# Nanobody mutations against a DUF5615 domain-containing protein

The target, a DUF5615 domain-containing protein from the Patescibacteria group: MAPKRRRYRFKLLLDENFPSRKKLVRLNNRYDVKHITEDVGLSGISDAKVCAYAKKEQRILVTFNVKHFRNQHFITSSFGIIGVSTNFTNDQIDKKLSSFLSKKTPNILRRRYHYIRSD

The starting nanobody, numbered sequentially along its chain: QVQLVESGGGLAQAGGSLRLSCAASGRLSGILNMAWFRQPPGKEREFVAAGSLRRDRTYYADSVKGRFTISRDNAKNTVYLQMNSLKPEDTAVYYCAALSSSSYRESSAVDYWGQGTQVTVSS

Structure prediction before any mutation:
Amino acid sequence: MAPKRRRYRFKLLLDENFPSRKKLVRLNNRYDVKHITEDVGLSGISDAKVCAYAKKEQRILVTFNVKHFRNQHFITSSFGIIGVSTNFTNDQIDKKLSSFLSKKTPNILRRRYHYIRSD
Amino acid sequence: QVQLVESGGGLAQAGGSLRLSCAASGRLSGILNMAWFRQPPGKEREFVAAGSLRRDRTYYADSVKGRFTISRDNAKNTVYLQMNSLKPEDTAVYYCAALSSSSYRESSAVDYWGQGTQVTVSS
């Protein structure tokens, strides 16, 4: 019959310029990950519409677009936002993001902004 | 502080080709998309094409799909627009655009504009 759905601690939405979930194997194996373009089929939509979609789907938005999404308006209109430095390789993103999430609960990330930097 | 300089505009015959270049310089960190817009005579600026700087993804307005190709040379920080099968309705000032948002179809989301280059296509 239908396969048993795994319960995930986090549901994530990767922003359009973020690597696909297939490039982030550790993250994709541990959490419910969708990419807004590759999995949802949305491209070129406004930042407000990205946040609204993430909130509707109860997904934490993961993005390189720290300039715009650190704005309080977008944070409160989303389900939570993780900004990631563009200075990382895909493998570094996979490891660092997975490690960060392993130490967090959904309530800590909900409606907040967190930034993952190379320091 | 990003500077964008377009070149390669000019006069073309219908059915001809032109290649536009956009050289980017300055503080490029945080720019995630490059795009081309155009402003036809008497009309508002409209989206033409966009490319992601971190992914091999390109996007086109329906009116240019299959005729225009956006590409880039990361070593030169340069974005190109190859325009083939040109039509008189392609006549416009073409603008290079840089943005950190994925809203590359909206001119209001553009962070930096070039000065524009004129393309004129005669019958």

None of these binders was made or tested; every structure and binding effect is a prediction.

## Contacts from CDR2 and CDR3

In the starting design, our current lead, Ser52 of CDR2 hydrogen-bonds to the target's Asn17, while Tyr104 of CDR3 packs and hydrogen-bonds against the target's Glu16 and Gly44. Is S52M+Y104E an improvement?

No, it is a predicted step backward. Met52 packs on the target's Asn17 and Phe64, but Glu104 loses the tyrosine's contacts and sits close to Glu16. Repulsion between the two acids probably contributes.

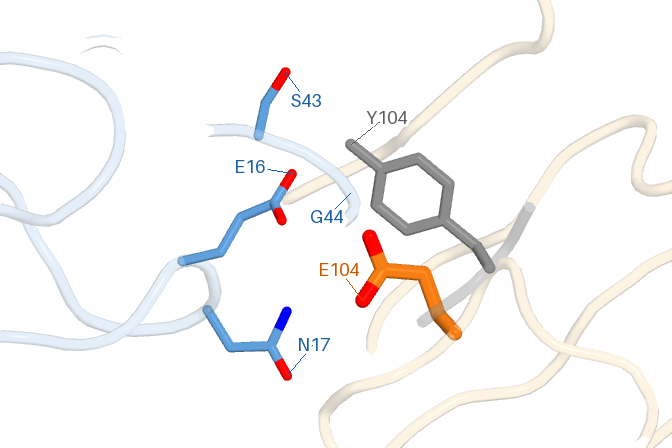
Y104E near the target's Glu16 and Gly44, with the old side chain gray, the new one orange and target residues blue. Here and below, any dashes link polar atoms that lie close in one sampled model; the description keeps to bonds found in a majority of the models.

In CDR3, Asp111 forms a salt bridge with the target's Lys67, which Tyr112 only grazes. Does D111N+Y112N improve binding over the current lead?

No, predicted binding declines. Neither asparagine keeps a steady contact. Asparagine resembles aspartate but lacks its charge, so the broken salt bridge is the likeliest cost.

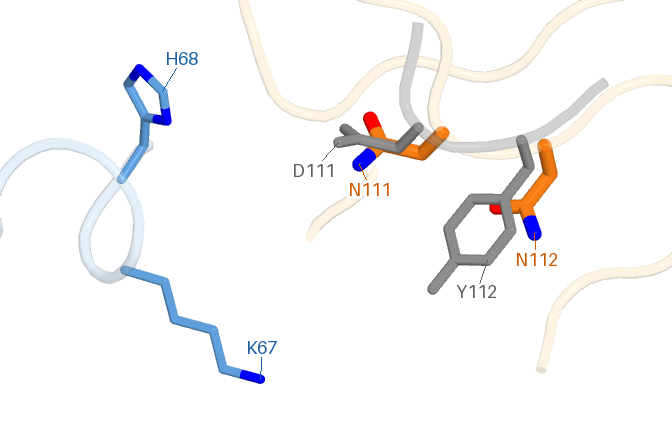
D111N+Y112N beside the target's Lys67 and His68.

Arg57 of CDR2 pairs with the target's Glu38, and Tyr112 brushes the target's Lys67. Would R57Y+Y112V make a stronger or a weaker candidate?

Neither; the models look equivalent, so the lead stays. Tyr57 packs on the target's Glu16 and hydrogen-bonds to Asn17, perhaps offsetting the lost salt bridge. Val112 has no steady contact, which suggests that Asp111 mattered more in the previous step.

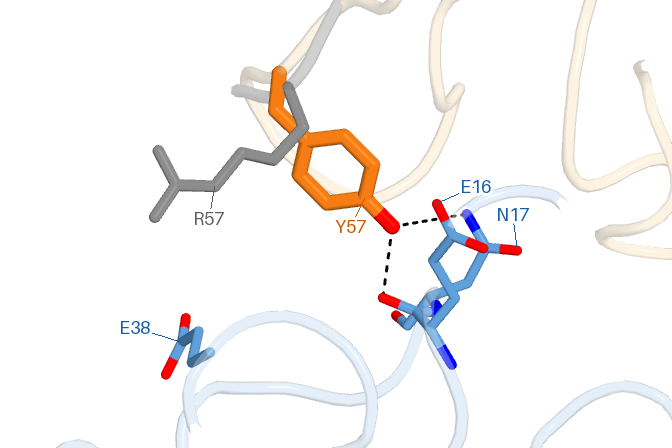
R57Y among the target's Glu16, Asn17 and Glu38.

## Around the target's Asn17 and Asp47

Leu32 of CDR1 rests on the target's Asn17, Phe64 and Asn65. In CDR3, Ser100 hydrogen-bonds to the target's Asn65 and His68, Ser101 to Asp47, and Arg105 to the Ser43 backbone. Would binding suffer with L32R+S100Q+S101R+R105W?

Yes, severely, according to the prediction. No reliable bound arrangement emerges. Larger residues may crowd the serines' sites, and arginine may suit the Phe64 surface poorly, but no single mutation can be blamed.

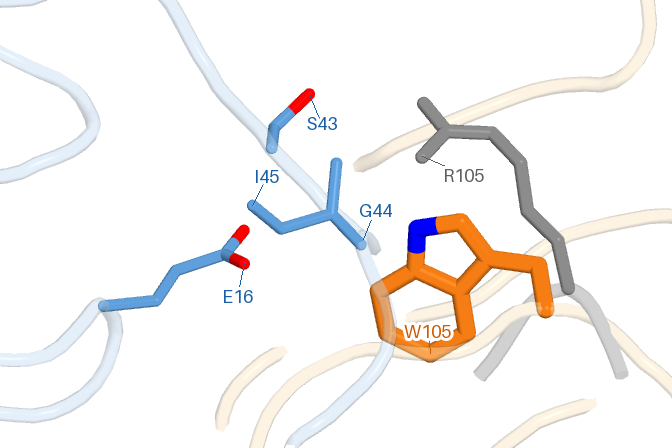
R105W, overlaid on the lead's pose, near the target's Ser43 and Gly44.

Leu32 lies against the target's Asn17, Phe64 and Asn65, and Ser101 bonds to its Asp47. Is binding impaired by L32F+S101D?

Yes, in the model it is. Phe32 keeps leucine's partners and adds the target's Thr86. Asp101 bonds to the Asp47 backbone but brings two negative charges together, a plausible penalty. The binder's Ser102 also shifts from Glu16 and Asn17 to Asp47.

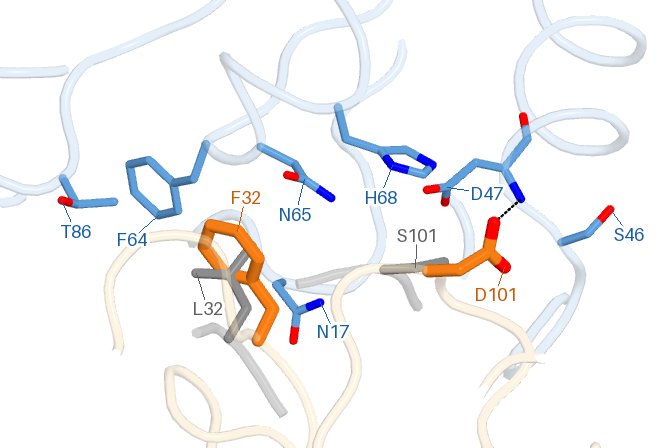
L32F+S101D with the target's Asp47, Phe64 and Thr86.

Next to Leu32 and its patch on the target's Asn17, Phe64 and Asn65, the binder's Asn33 hydrogen-bonds to Asn17. Does L32I+N33L bind more tightly than the current lead?

No, binding is expected to be weaker. Ile32 loses the target's Asn65, and Leu33 hardly reaches Asn17. The binder's Arg57 loses its salt bridge too. Despite new hydrogen bonds elsewhere, the altered side chains seem to fit this patch less well.

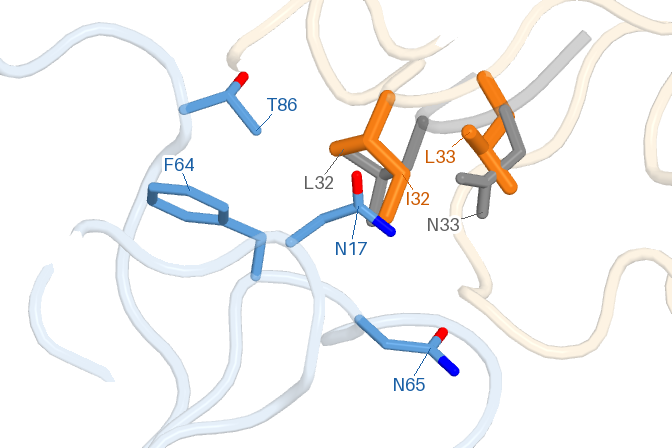
L32I+N33L facing the target's Asn17, Phe64 and Asn65.

In CDR3, Ser102 packs on the target's Glu16 and bonds to Asn17, while Ser103 bonds to the backbone of the target's Ile45 and Asp47. Is S102G+S103Y an improvement?

No, the prediction is a large step backward. Gly102 makes only glancing contact. Tyr103 packs on the target's Ile45 and Ser46 without serine's backbone bonds, and the binder's Tyr104 loses its bond to Gly44. A bulky ring beside a flexible glycine may unseat the loop.

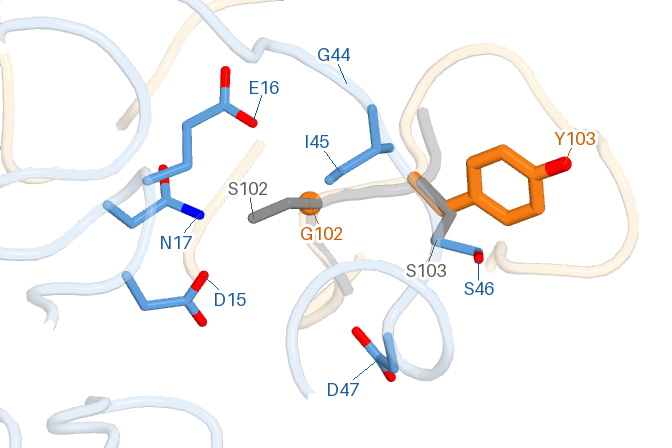
S102G+S103Y along the target's Glu16, Ile45, Ser46 and Asp47.

Asn33 bonds to the target's Asn17. Arg54 of CDR2 packs on the target's Phe64 and Thr86 and bonds to the latter's backbone. Does N33Y+R54K improve binding?

No, computed binding falls sharply. Lys54 preserves arginine's contacts and Tyr33 packs on Asn17, while the binder's Ser102 and Arg105 lose hydrogen bonds. The ring may displace its neighbors, though the contacts do not fully explain so large a drop.

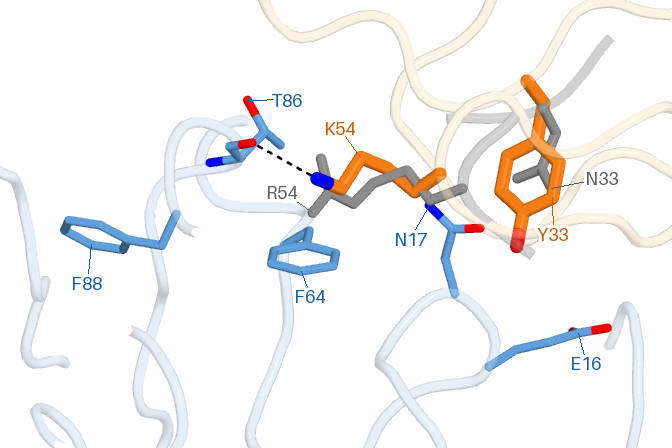
N33Y+R54K near the target's Asn17, Phe64 and Thr86.

Both Asn33 and Ser52 hydrogen-bond to the target's Asn17. Would N33M+S52A be a stronger or a weaker candidate?

Neither; it is predicted to be about equal, and the lead is unchanged. Met33 packs on Asn17, while Ala52 scarcely touches it. These hydrogen bonds therefore seem replaceable, and flexible methionine may fit where leucine and tyrosine struggle.

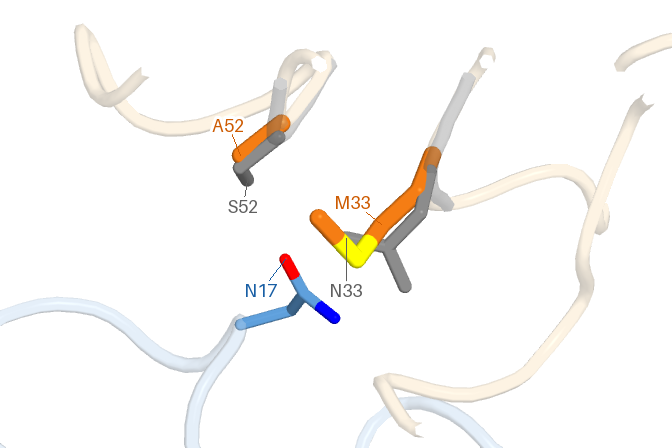
N33M+S52A around the target's Asn17.

## The surfaces near the target's Phe64, Glu38 and Gly44

Arg54 lies on the target's Phe64 and Thr86, and Arg57 pairs with its Glu38. Would binding suffer with R54G+R57P?

Yes, predicted binding suffers greatly. Neither new residue holds a steady contact. Glycine has no side chain to cover Phe64, and proline constrains the backbone, so CDR2 may lose both grip and shape.

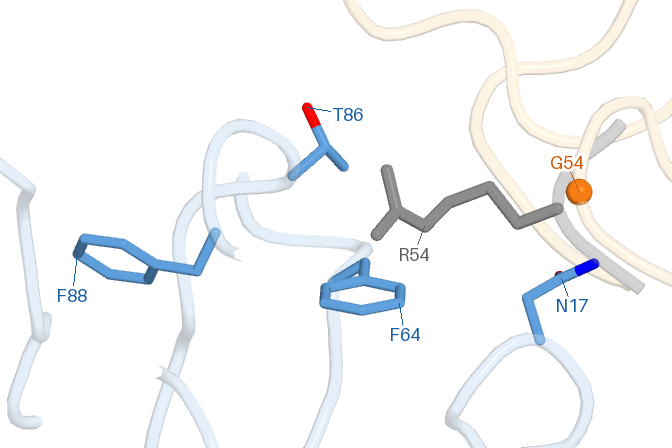
R54G beside the target's Phe64 and Thr86.

Leu32 again starts on the target's Asn17, Phe64 and Asn65, with Ser101 bonded to its Asp47. Is binding impaired by L32F+S101L?

Yes, heavily: the model cannot place the binder with confidence. This variant differs from L32F+S101D only at position 101, so with Phe32 present, leucine fares worse there than aspartate. A bulky, nonpolar group probably sits badly against Asp47.

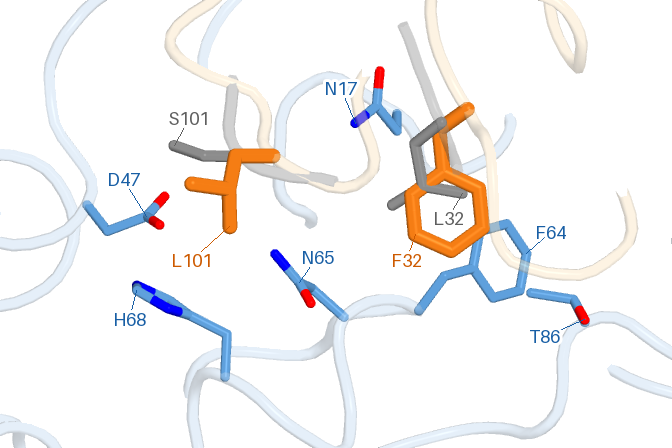
L32F+S101L with the target's Asp47, Phe64 and Asn65.

Asn33 bonds to the target's Asn17, Arg57 to Glu38, Ser101 to Asp47, and Ser103 to the Ile45 and Asp47 backbone. Does N33R+R57F+S101E+S103L bind more tightly than the current lead?

No, predicted binding is far weaker, with no dependable docking. Glu101 could repel the target's Asp47, and Leu103 has no hydroxyl to offer the backbone, but these explanations remain guesses.

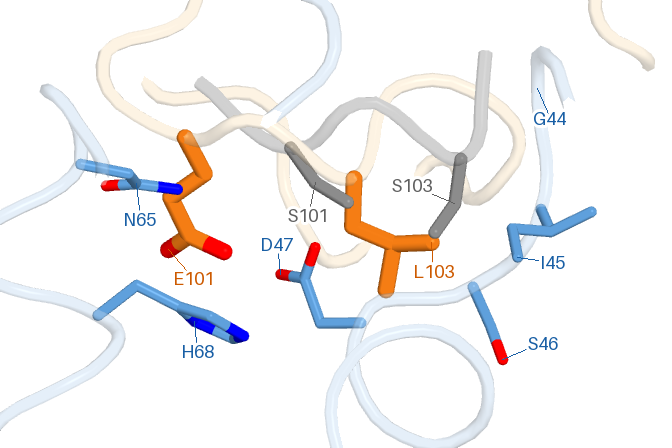
S101E+S103L near the target's Ile45, Ser46 and Asp47.

Arg54 contacts the target's Phe64 and Thr86. Tyr59, also in CDR2, hydrogen-bonds to the target's Glu16 and packs on Ser43. Is R54T+Y59A an improvement?

Yes, a predicted improvement, and it becomes the current lead. Thr54 still packs on Phe64 and now bonds to the target's Asn17 backbone, while Ala59 has no steady contact. The binder's Leu32 gains a backbone bond to Asn17, and Ser103 adds contacts with Ser46 and Asp47, although Arg57 and Ser101 lose their bonds to Glu38 and Asp47. Smaller side chains may let the loops settle closer; the two mutations share the credit.

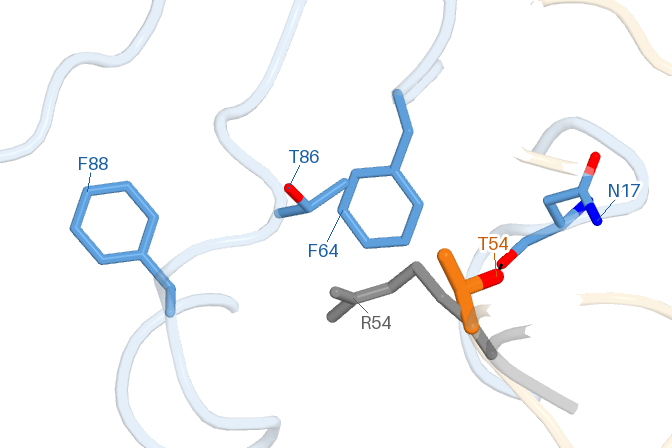
R54T near the target's Asn17, Phe64 and Thr86.

In this lead, Leu32 and Thr54 each bond to the target's Asn17 and pack on Phe64, with Leu32 also touching Asn65. Arg57 rests on the target's Thr37, and Ser100 contacts Asn65, Lys67 and His68. Does L32D+T54I+R57F+S100V improve binding?

No, predicted binding declines steeply, and no trustworthy complex forms. Aspartate puts charge against the target's Phe64, while isoleucine and valine remove hydrogen-bonding hydroxyls. Any of these could contribute.

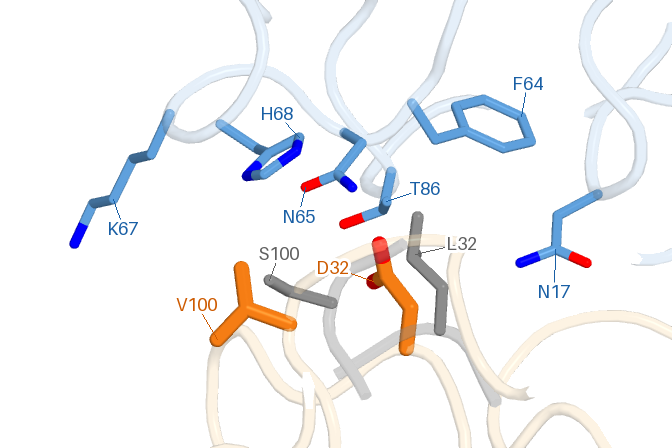
L32D+S100V facing the target's Phe64, Asn65 and His68.

Asn33 still bonds to the target's Asn17, and Ser102 packs on its Glu16. Would N33H+S102K be a stronger or a weaker candidate?

Much weaker, it seems, since the model finds no convincing way to dock it. Lysine might be expected to complement Glu16, but it may be too long for this site, and histidine may crowd Asn17.

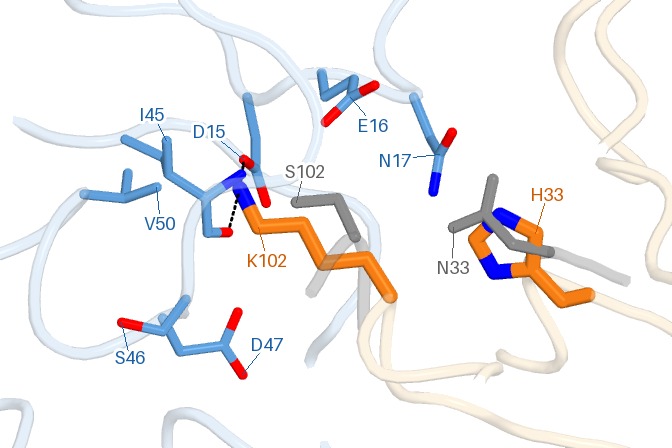
N33H+S102K near the target's Asp15, Glu16 and Asn17.

Arg55 of CDR2 bonds to the target's His35 and the backbone of Glu16 and Phe18, packs on Asn17 and forms a salt bridge with Glu38. Arg57 touches the target's Thr37, Ser102 touches Glu16, and Arg105 bonds to Ser43 and packs on Gly44. Would binding suffer with R55N+R57K+S102A+R105L?

No, predicted binding actually improves, and all four mutations join the lead. Asn55 bonds to the target's backbone from Glu16 to Phe18, while Lys57 takes over the Glu38 salt bridge and packs on His35. Ala102 still touches Glu16. Leu105 packs on Gly44, and both it and the binder's Tyr104 form backbone-to-backbone bonds with that glycine. A closer fit to the target's main chain plausibly explains the gain, though no mutation is isolated.

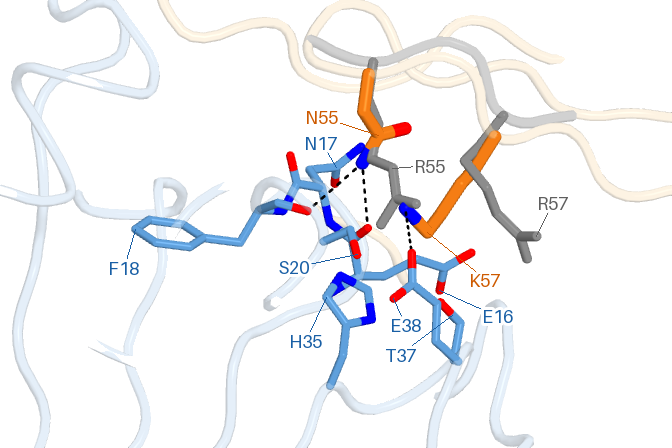
R55N+R57K by the target's Glu16, Asn17, Phe18, His35 and Glu38.

## The whole interface

The best design carries R54T+R55N+R57K+Y59A+S102A+R105L and is predicted to bind far better than the start, with a confidently modelled interface: QVQLVESGGGLAQAGGSLRLSCAASGRLSGILNMAWFRQPPGKEREFVAAGSLTNDKTAYADSVKGRFTISRDNAKNTVYLQMNSLKPEDTAVYYCAALSSASYLESSAVDYWGQGTQVTVSS

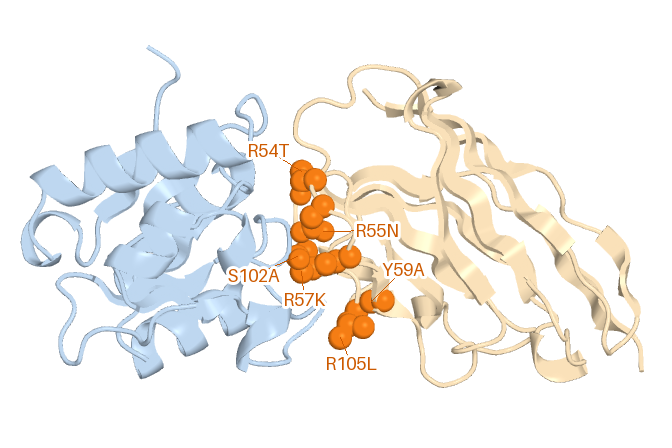
The final complex, with the target pale blue, the binder pale orange and side chains that differ from the start as orange spheres.

The predictions favor a binder that fits closely against two target loops, Glu16 to Phe18 and Ser43 to Asp47. At the first, the binder's Asn33, Ser52, Thr54 and Asn55 supply compact polar groups, although Met33 with Ala52 is tolerated. Leu32 and Thr54 cover the target's nearby Phe64.

Along the second loop, the models favor serine at binder position 103 for backbone hydrogen bonds, followed by Tyr104 and Leu105 against the target's Gly44. A small residue at 102 lies on Glu16. Complementary charges complete the interface, with the binder's Lys57 facing Glu38 and its Asp111 facing Lys67.

The predictions discourage acids facing the target's Glu16 or Asp47, charge at binder position 32, rings at 33, bulky residues at 100 to 103, glycine at 54 with proline at 57, and neutralizing Asp111. Because every step combines mutations, these preferences for individual positions remain inferences.